User: The target is a bacterial Hsp20/alpha crystallin family protein.

Target sequence: MTLADWAPRVDIQETQEEFLIHAELPGVKKDDVKLTVKDGTLTIQGERQQAKEERGSKFHRTERMYGSFMRSFSLPEGVKEDKVGAAYKDGMLTIHLPKSQEPKAKPVEIKIQ

Starting binder: ELLTYRVFMRARREVKRVAARHGLRLDRMSMSQDRDRDDLFHARARLVGPGLPTVDIRFQVILFPSGRLRYIILEVRYSR

Computed backbone of the complex, before any changes:
């Protein structure tokens, strides 16, 4: 028994405004991809359709490609979780992780009266 | 967990440390895994600072079985 979940290939970019994750999901339908954010964890899951029986061949076989996958990772600090967005096109899932625009808080000096 | 993401975050931390030693900050960075080697990653980083030339670095990251990373600088470009 193999434990091989299929794992998407991923490219990552960071700018001042966001982290951008491109995940390659060839052969995966948009409706078969789920993306969730919970407690600072981003989870990508879905299923790639198994190969269909080839018609017209004297050789009848079913080629089964294991297509389900699930991968989780912790979001970088400063990501606005409620503004995370994603788009899916041509087998590529693009995930936008917008950064907080607020600088890291400085200590607040409390005036003693 | 996505391997490229973990390597990216470790490399990012190191690049930020190096940048800070030279009065620079990380402006942007990218990384992708090599098509043929699972242990090789291609990266680019842009470092900027007030009154300093922009520094663009193209580098590679090698992940060893121990989990250590090695960085190989391929190119450094300066622009104003």
């Amino acid at each position: 028994m193999t434990l091989a979940d299929w794992a998407p290939r991923v490219d990552i970019q960071e700018t001042q405004e966001e982290f951008l994750i491109h995940a390659e999901l060839p052969g995966v339908k948009k409706d078969d991809v789920k993306l969730t954010v919970k407690d600072g964890t981003l989870t990508i899951q879905g299923e790639r359709q198994q190969a269909k029986e080839e018609r017209g061949s004297k050789f009848h076989r079913t080629e089964r490609m294991y297509g389900s996958f699930m991968r989780s990772f912790s979001l970088p600090e400063g990501v606005k979780e409620d503004k995370v967005g994603a788009a899916y096109k041509d087998g590529m899932l693009t995930i936008h992780l917008p950064k907080s625009q607020e600088p890291k808080a400085k200590p607040v000096e409390i005036k003693i009266q | 967990e996505l391997l490229t993401y973990r390597v990216f975050m470790r490399a990012r931390r190191e690049v930020k440390r190096v940048a800070a030693r030279h009065g620079l900050r990380l402006d942007r960075m990218s990384m992708s895994q090599d098509r043929d080697r699972d242990d090789l990653f291609h990266a680019r980083a842009r470092l900027v600072g007030p009154g300093l030339p922009t520094v663009d670095i193209r580098f590679q990251v090698i992940l060893f079985p121990s989990g250590r990373l090695r960085y190989i600088i391929l190119e450094v470009r300066y622009s104003r």

Every structure and binding verdict here comes from computation rather than experiment.

What happens on swapping the binder's arginine 12 to glutamine?

Expert: Arg12, on the binder's first helix, lies against the target's Phe19 and forms a salt bridge with its Glu14, despite the like-charged Lys99 nearby. The swap is predicted to weaken binding greatly, leaving no reliable bound structure. Glutamine is shorter and neutral, so the lost charge pairing is a likely cause. The starting design remains the reference.

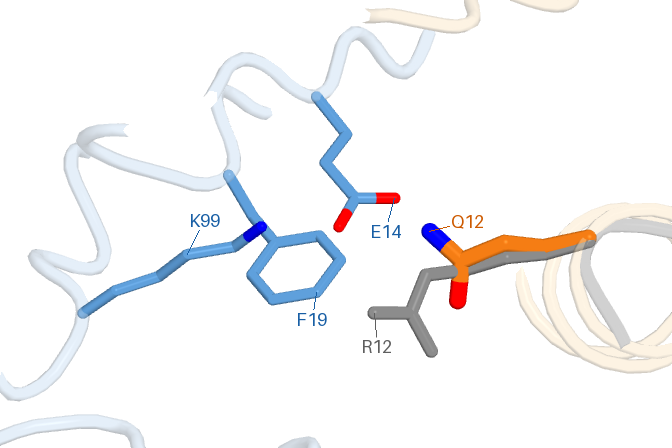
Arginine 12 to glutamine, overlaid on the reference pose near target Glu14, Phe19 and Lys99, with the old side chain gray, the new orange and target residues blue. Dashes in these pictures mark polar contacts in a single prediction; the text counts only contacts that most of the models share.

User: What about glutamate 1 to serine, leucine 2 to aspartate, arginine 28 to asparagine and methionine 29 to asparagine?

Expert: Glu1 and Arg28 only graze the target. Leu2 nestles against target Val10, Arg71 and Phe73, while Met29 pairs backbones with target Glu14. The calculation strongly disfavors this mutant and cannot place it with confidence. Aspartate on Leu2's largely greasy patch is a plausible culprit, though the swaps aren't separated.

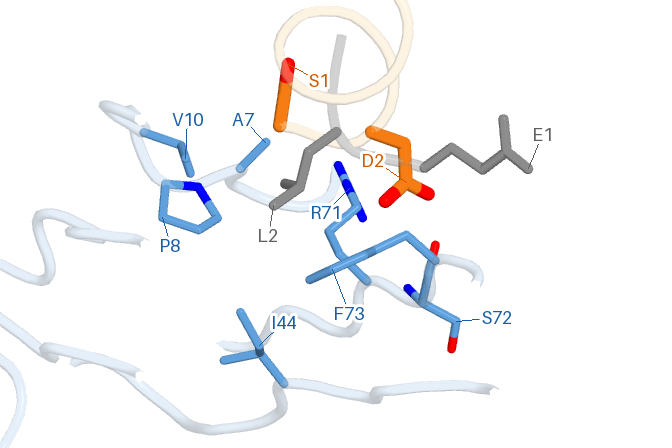
Leucine 2 to aspartate and glutamate 1 to serine, overlaid on the reference pose near target Val10, Arg71 and Phe73.

User: And tyrosine 5 to aspartate, methionine 31 to isoleucine, glutamine 33 to threonine and arginine 35 to tyrosine?

Expert: Tyr5 sits against target Ile12, Phe73 and Pro76 and hydrogen bonds to Ser74's backbone. The backbones of Met31 and Gln33 bond to target Ile12 and Arg9, and Arg35 lies near that like-charged Arg9. The predicted effect is strongly negative, with no dependable pose. Trading Tyr5's ring for a charge among nonpolar residues may be the main cost.

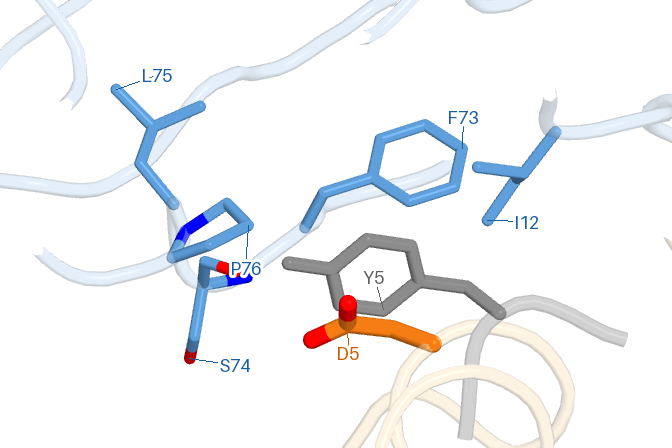
Tyrosine 5 to aspartate, with target Ile12, Phe73, Ser74 and Pro76.

User: How about tyrosine 5 to alanine with aspartate 27 to glutamate?

Expert: Tyr5 covers the target's Ile12 and Phe73, and Asp27's backbone bonds to target Gln16. Binding is predicted to weaken sharply, and no convincing complex emerges. The swap at 27 is conservative, so suspicion falls on alanine being too small to replace the ring.

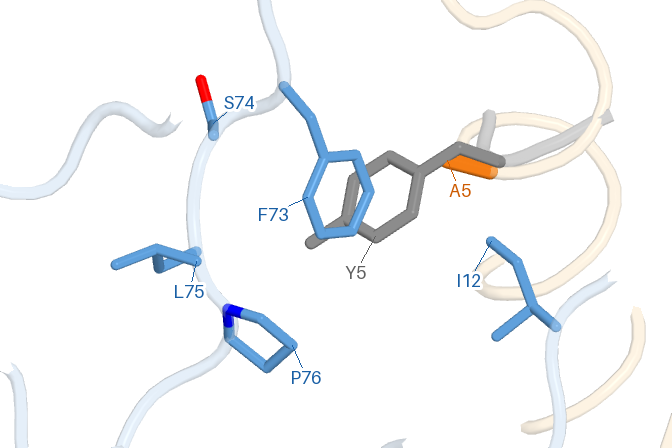
Tyrosine 5 to alanine, with target Ile12, Phe73, Ser74 and Pro76.

User: What does arginine 12 to tyrosine do?

Expert: Arg12 contacts target Phe19 and pairs with target Glu14. The swap is heavily disfavored by the calculation, which finds no trustworthy pose. A ring could in principle meet Phe19, but it offers Glu14 no positive charge.

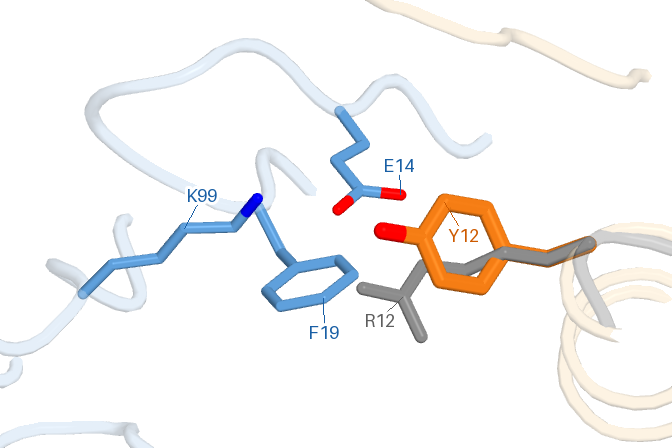
Arginine 12 to tyrosine, overlaid on the reference pose near target Glu14, Phe19 and Lys99.

User: Suppose we swap glutamate 1 to tyrosine, threonine 4 to phenylalanine, methionine 9 to tyrosine and serine 32 to aspartate?

Expert: Glu1 and Thr4 make only glancing contact. Met9 rests on target Phe19 and Pro76, and Ser32 on target Asp11. The predicted effect is large and negative, and the binder's position becomes uncertain. The added rings might crowd the interface, or Asp32 might repel Asp11.

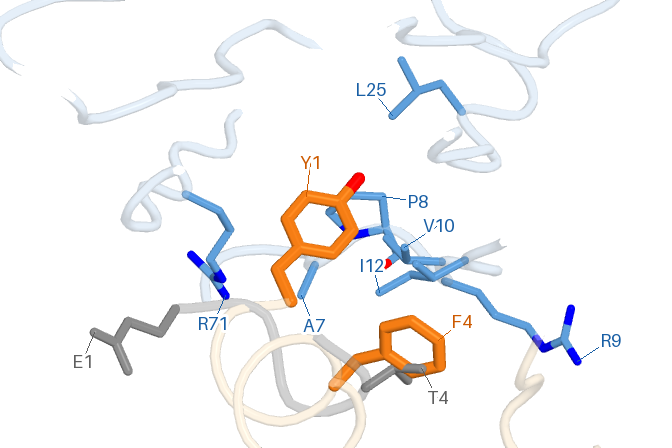
Glutamate 1 to tyrosine and threonine 4 to phenylalanine, overlaid on the reference pose near target Val10, Ile12 and Arg71.

User: What about phenylalanine 8 to isoleucine?

Expert: Phe8 reaches from the helix to the target's Ile12 and Phe19. This swap is predicted to weaken binding severely, with no settled pose. Isoleucine is also hydrophobic, so the site probably needs the reach and flat face of a ring.

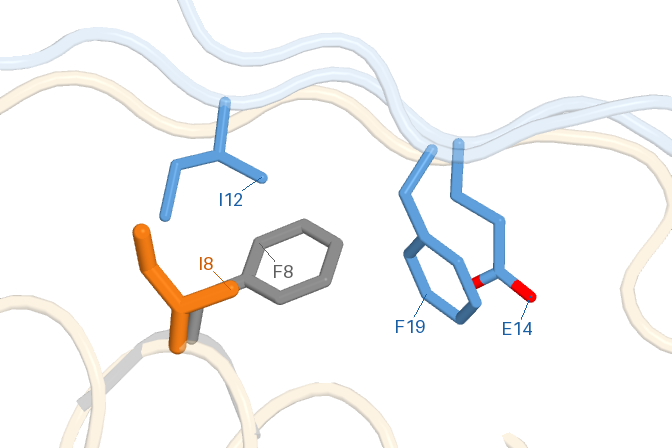
Phenylalanine 8 to isoleucine, overlaid on the reference pose near target Ile12, Glu14 and Phe19.

User: And phenylalanine 8 to lysine with serine 32 to aspartate?

Expert: Phe8 lies on target Ile12 and Phe19, and Ser32 touches target Asp11. The calculation strongly disfavors the pair and gives no credible complex. Lysine brings charge to a nonpolar patch and aspartate puts acid beside acid, so either could be responsible.

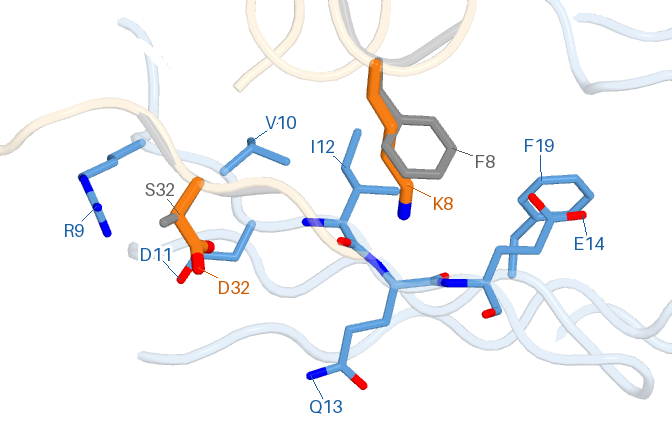
Phenylalanine 8 to lysine and serine 32 to aspartate, overlaid on the reference pose near target Asp11, Ile12 and Phe19.

User: How does phenylalanine 8 to tyrosine fare?

Expert: Phe8's partners are again target Ile12 and Phe19. Predicted binding is essentially unchanged. Tyr8 keeps both contacts and adds a hydrogen bond to target Glu14, which suggests the ring matters and the hydroxyl adds little. The reference keeps Phe8.

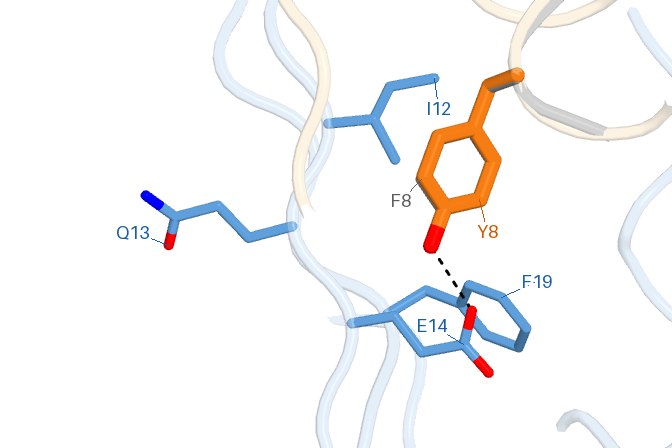
Phenylalanine 8 to tyrosine, with target Ile12, Gln13, Glu14 and Phe19.

User: What about leucine 2 to proline with arginine 35 to tyrosine?

Expert: Both are in binder loops, Leu2 against target Val10, Arg71 and Phe73, and Arg35 near target Arg9. The pair is predicted to strengthen binding and becomes the reference. Pro2 keeps the same partners, Tyr35 leans on Arg9, and the binder's Glu1 gains hydrogen bonds to target Ser74. Proline may steady the chain's tip while tyrosine removes a repulsion, but neither can be credited alone.

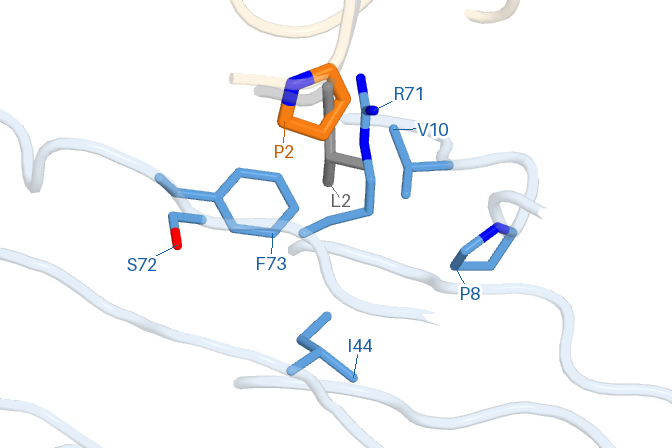
Leucine 2 to proline, with target Val10, Arg71, Ser72 and Phe73.

User: And methionine 9 to phenylalanine?

Expert: Met9 touches the target's Phe19 and Pro76. The predicted effect is positive, so Phe9 joins the reference. Its partners are the same, but a rigid nonpolar ring may fit them more snugly than flexible methionine. Tyrosine here fared poorly, though only alongside other swaps.

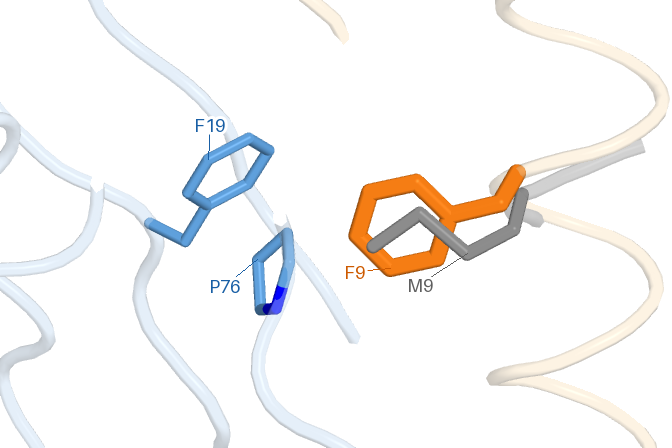
Methionine 9 to phenylalanine, with target Phe19 and Pro76.

User: What happens with arginine 12 to glutamate, aspartate 27 to arginine, glutamine 33 to methionine and aspartate 34 to glutamate?

Expert: Arg12 pairs with target Glu14, Asp27 hydrogen bonds to target Gln16, Gln33's backbone bonds to target Arg9, and Asp34 brushes that arginine. This mutant is predicted to weaken binding greatly and has no reliable pose. Reversing the charge that faces Glu14 is the likeliest cause, given the earlier single swaps at 12.

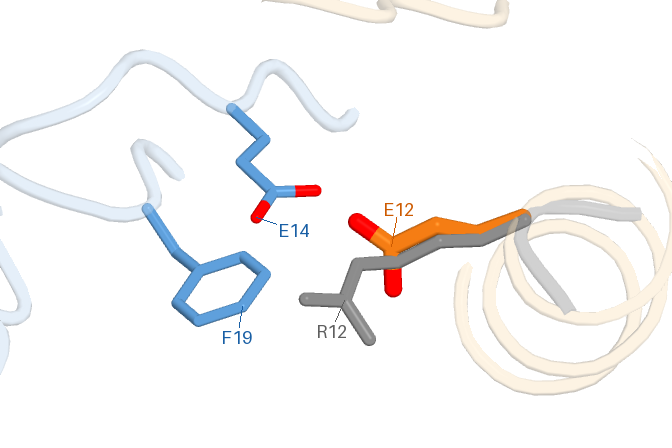
Arginine 12 to glutamate, overlaid on the reference pose near target Glu14 and Phe19.

User: What about the binder's own glutamate 14 to arginine?

Expert: This helix residue has no consistent contact with the target. The calculation is about neutral on the swap. Arg14 makes no lasting contact either, which probably explains the indifference, and the reference stands.

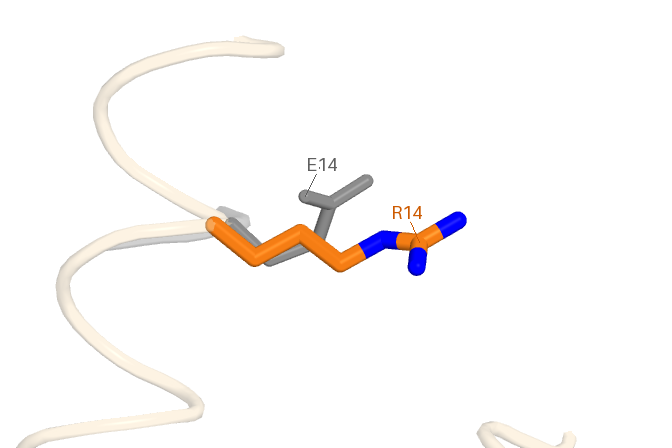
Binder glutamate 14 to arginine, with no target residue near enough to draw.

User: How about proline 2 to leucine, tyrosine 5 to alanine, methionine 31 to leucine and leucine 40 to arginine?

Expert: Pro2 rests on target Val10, Arg71 and Phe73. Tyr5 now meets target Ile12, Ile21, Phe73 and Ser74. Met31 pairs backbones with target Ile12, and Leu40 is off the interface. The predicted effect is strongly negative. Leu2 gains a backbone bond to target Ser72, Leu31 keeps its pairing, and the binder's Thr4 settles onto target Val10 and Ile12. But Ala5 reaches only Phe73, and Glu1 loses its bonds to Ser74. The missing ring probably costs most.

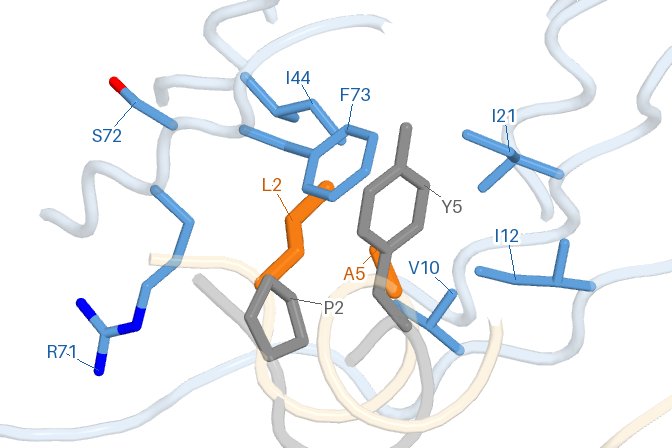
Proline 2 to leucine and tyrosine 5 to alanine, with target Val10, Ile12, Ile21, Ser72 and Phe73.

User: And proline 2 to leucine and tyrosine 5 to alanine, with aspartate 27 to glutamate and methionine 29 to leucine?

Expert: Pro2 and Tyr5 flank target Phe73, Asp27 bonds to target Gln16, and Met29 pairs with target Glu14's backbone. This mutant is also strongly disfavored by the calculation. Glu27 and Leu29 keep their backbone bonds, but Ala5 again touches only Phe73 and Glu1 lets go of Ser74. Intact strand pairing apparently cannot offset those losses.

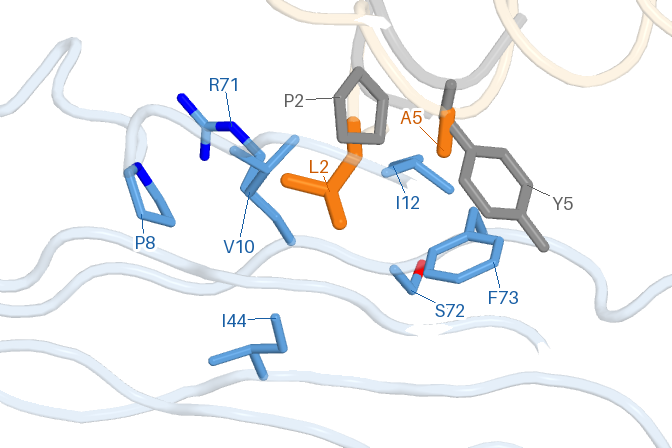
Proline 2 to leucine and tyrosine 5 to alanine, with target Val10, Ile12, Ser72 and Phe73.

User: What about glutamate 1 to arginine, arginine 12 to tyrosine, glutamine 33 to arginine and aspartate 34 to valine?

Expert: Glu1 bonds to target Ser74, Arg12 pairs with target Glu14, and Gln33 and Asp34 lie by target Arg9. Binding is predicted to weaken drastically, with no clear pose. Tyr12 was damaging alone and may suffice here, though Arg33 could also repel Arg9.

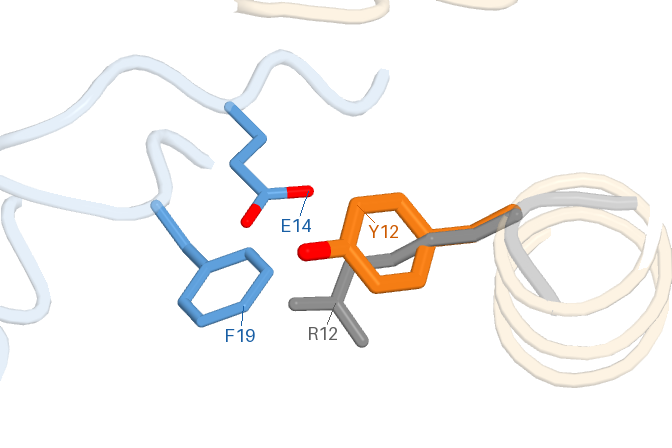
Arginine 12 to tyrosine, overlaid on the reference pose near target Glu14 and Phe19.

User: And arginine 12 to valine?

Expert: Arg12 spans target Phe19 and Glu14. The calculation disfavors valine by a wide margin and cannot settle on a complex. A short, branched, uncharged side chain presumably supplies neither the reach nor the salt bridge.

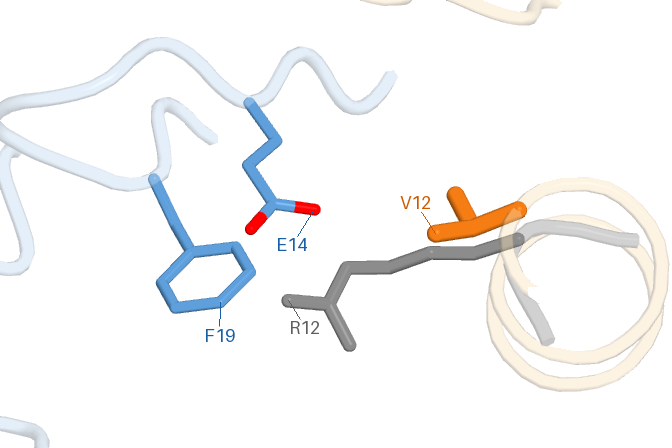
Arginine 12 to valine, with target Glu14 and Phe19.

User: What comes of threonine 4 to valine, tyrosine 5 to methionine, arginine 12 to glutamine and arginine 25 to leucine?

Expert: Thr4 skims target Val10 and Ile12, and Arg25 skims target Gln16. Tyr5 holds the patch around target Phe73, and Arg12 the salt bridge. The predicted effect is heavily negative. Val4 meets Val10, and Met5 keeps Ile12 and Phe73 but loses Ile21 and Ser74. Gln12 makes just a hydrogen bond to target Glu14, and both it and the binder's Phe8 lose target Phe19. These partial substitutes at 5 and 12 seem inadequate.

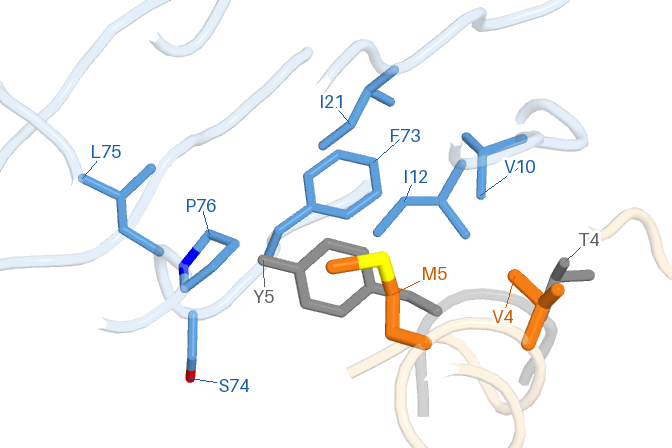
Tyrosine 5 to methionine and threonine 4 to valine, with target Val10, Ile12, Ile21, Phe73 and Ser74.

User: How about the binder's glutamate 14 to arginine, aspartate 27 to glutamate, methionine 31 to leucine and alanine 45 to valine?

Expert: Binder Glu14 and Ala45 are off the interface, Asp27 hydrogen bonds to target Gln16, and Met31 pairs backbones with target Ile12. The mutant is predicted to strengthen binding and becomes the reference. Glu27 now rests against Gln16 instead of bonding, Leu31 keeps the pairing, and Arg14 and Val45 make no steady contact. These contacts don't explain the gain. Arg14 alone was neutral, and Glu27 and Leu31 previously appeared only alongside Ala5, which probably masked their effects.

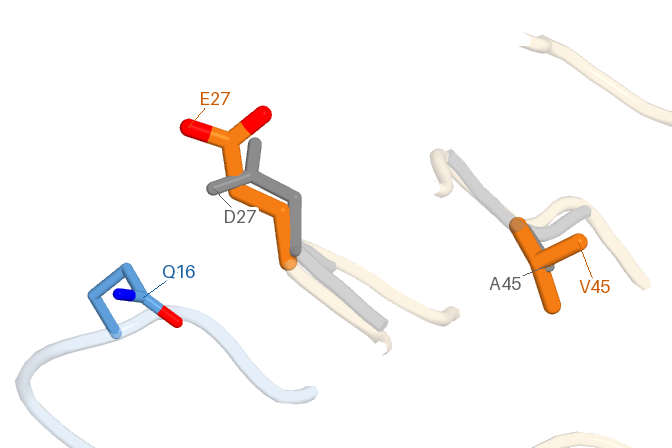
Aspartate 27 to glutamate and alanine 45 to valine, with target Gln16.

User: Which design is best overall, and what does this target want?

Expert: The best is that last mutant, with a confidently modelled interface and far stronger predicted binding than the start. It carries Pro2, Phe9, Arg14, Glu27, Leu31, Tyr35 and Val45.

Final binder: EPLTYRVFFRARRRVKRVAARHGLRLERMSLSQDYDRDDLFHARVRLVGPGLPTVDIRFQVILFPSGRLRYIILEVRYSR

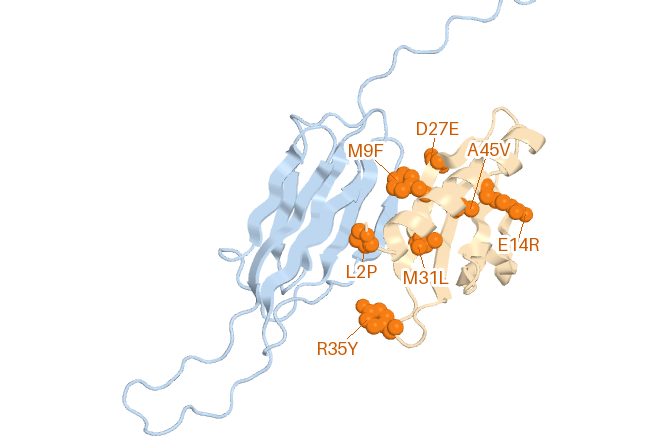
The final complex, with the target pale blue, the binder pale orange and side chains that differ from the start as orange spheres.

The predictions favor a helix that lays rings on the target's nonpolar surface. That means binder Tyr5 against Ile12, Ile21 and Phe73, with a hydrogen bond to Ser74's backbone, phenylalanine or tyrosine at 8 against Ile12 and Phe19, and phenylalanine at 9 against Phe19 and Pro76. Binder position 12 wants arginine, long enough to lie on target Phe19 and charged to pair with target Glu14.

Alongside, binder residues 29 to 33 form a strand bonded to target Glu14, Ile12 and Arg9. Those bonds use the binder's backbone, and leucine at 31 preserves them. At the edges, Pro2 by target Val10 and Phe73 and Tyr35 by target Arg9 are favored as a pair.

The calculations argue against replacing Arg12 or giving up the rings at 5 and 8. More tentatively, since the evidence comes from combined swaps, avoid charges on the nonpolar surface, an acid facing target Asp11 and positive residues beside target Arg9.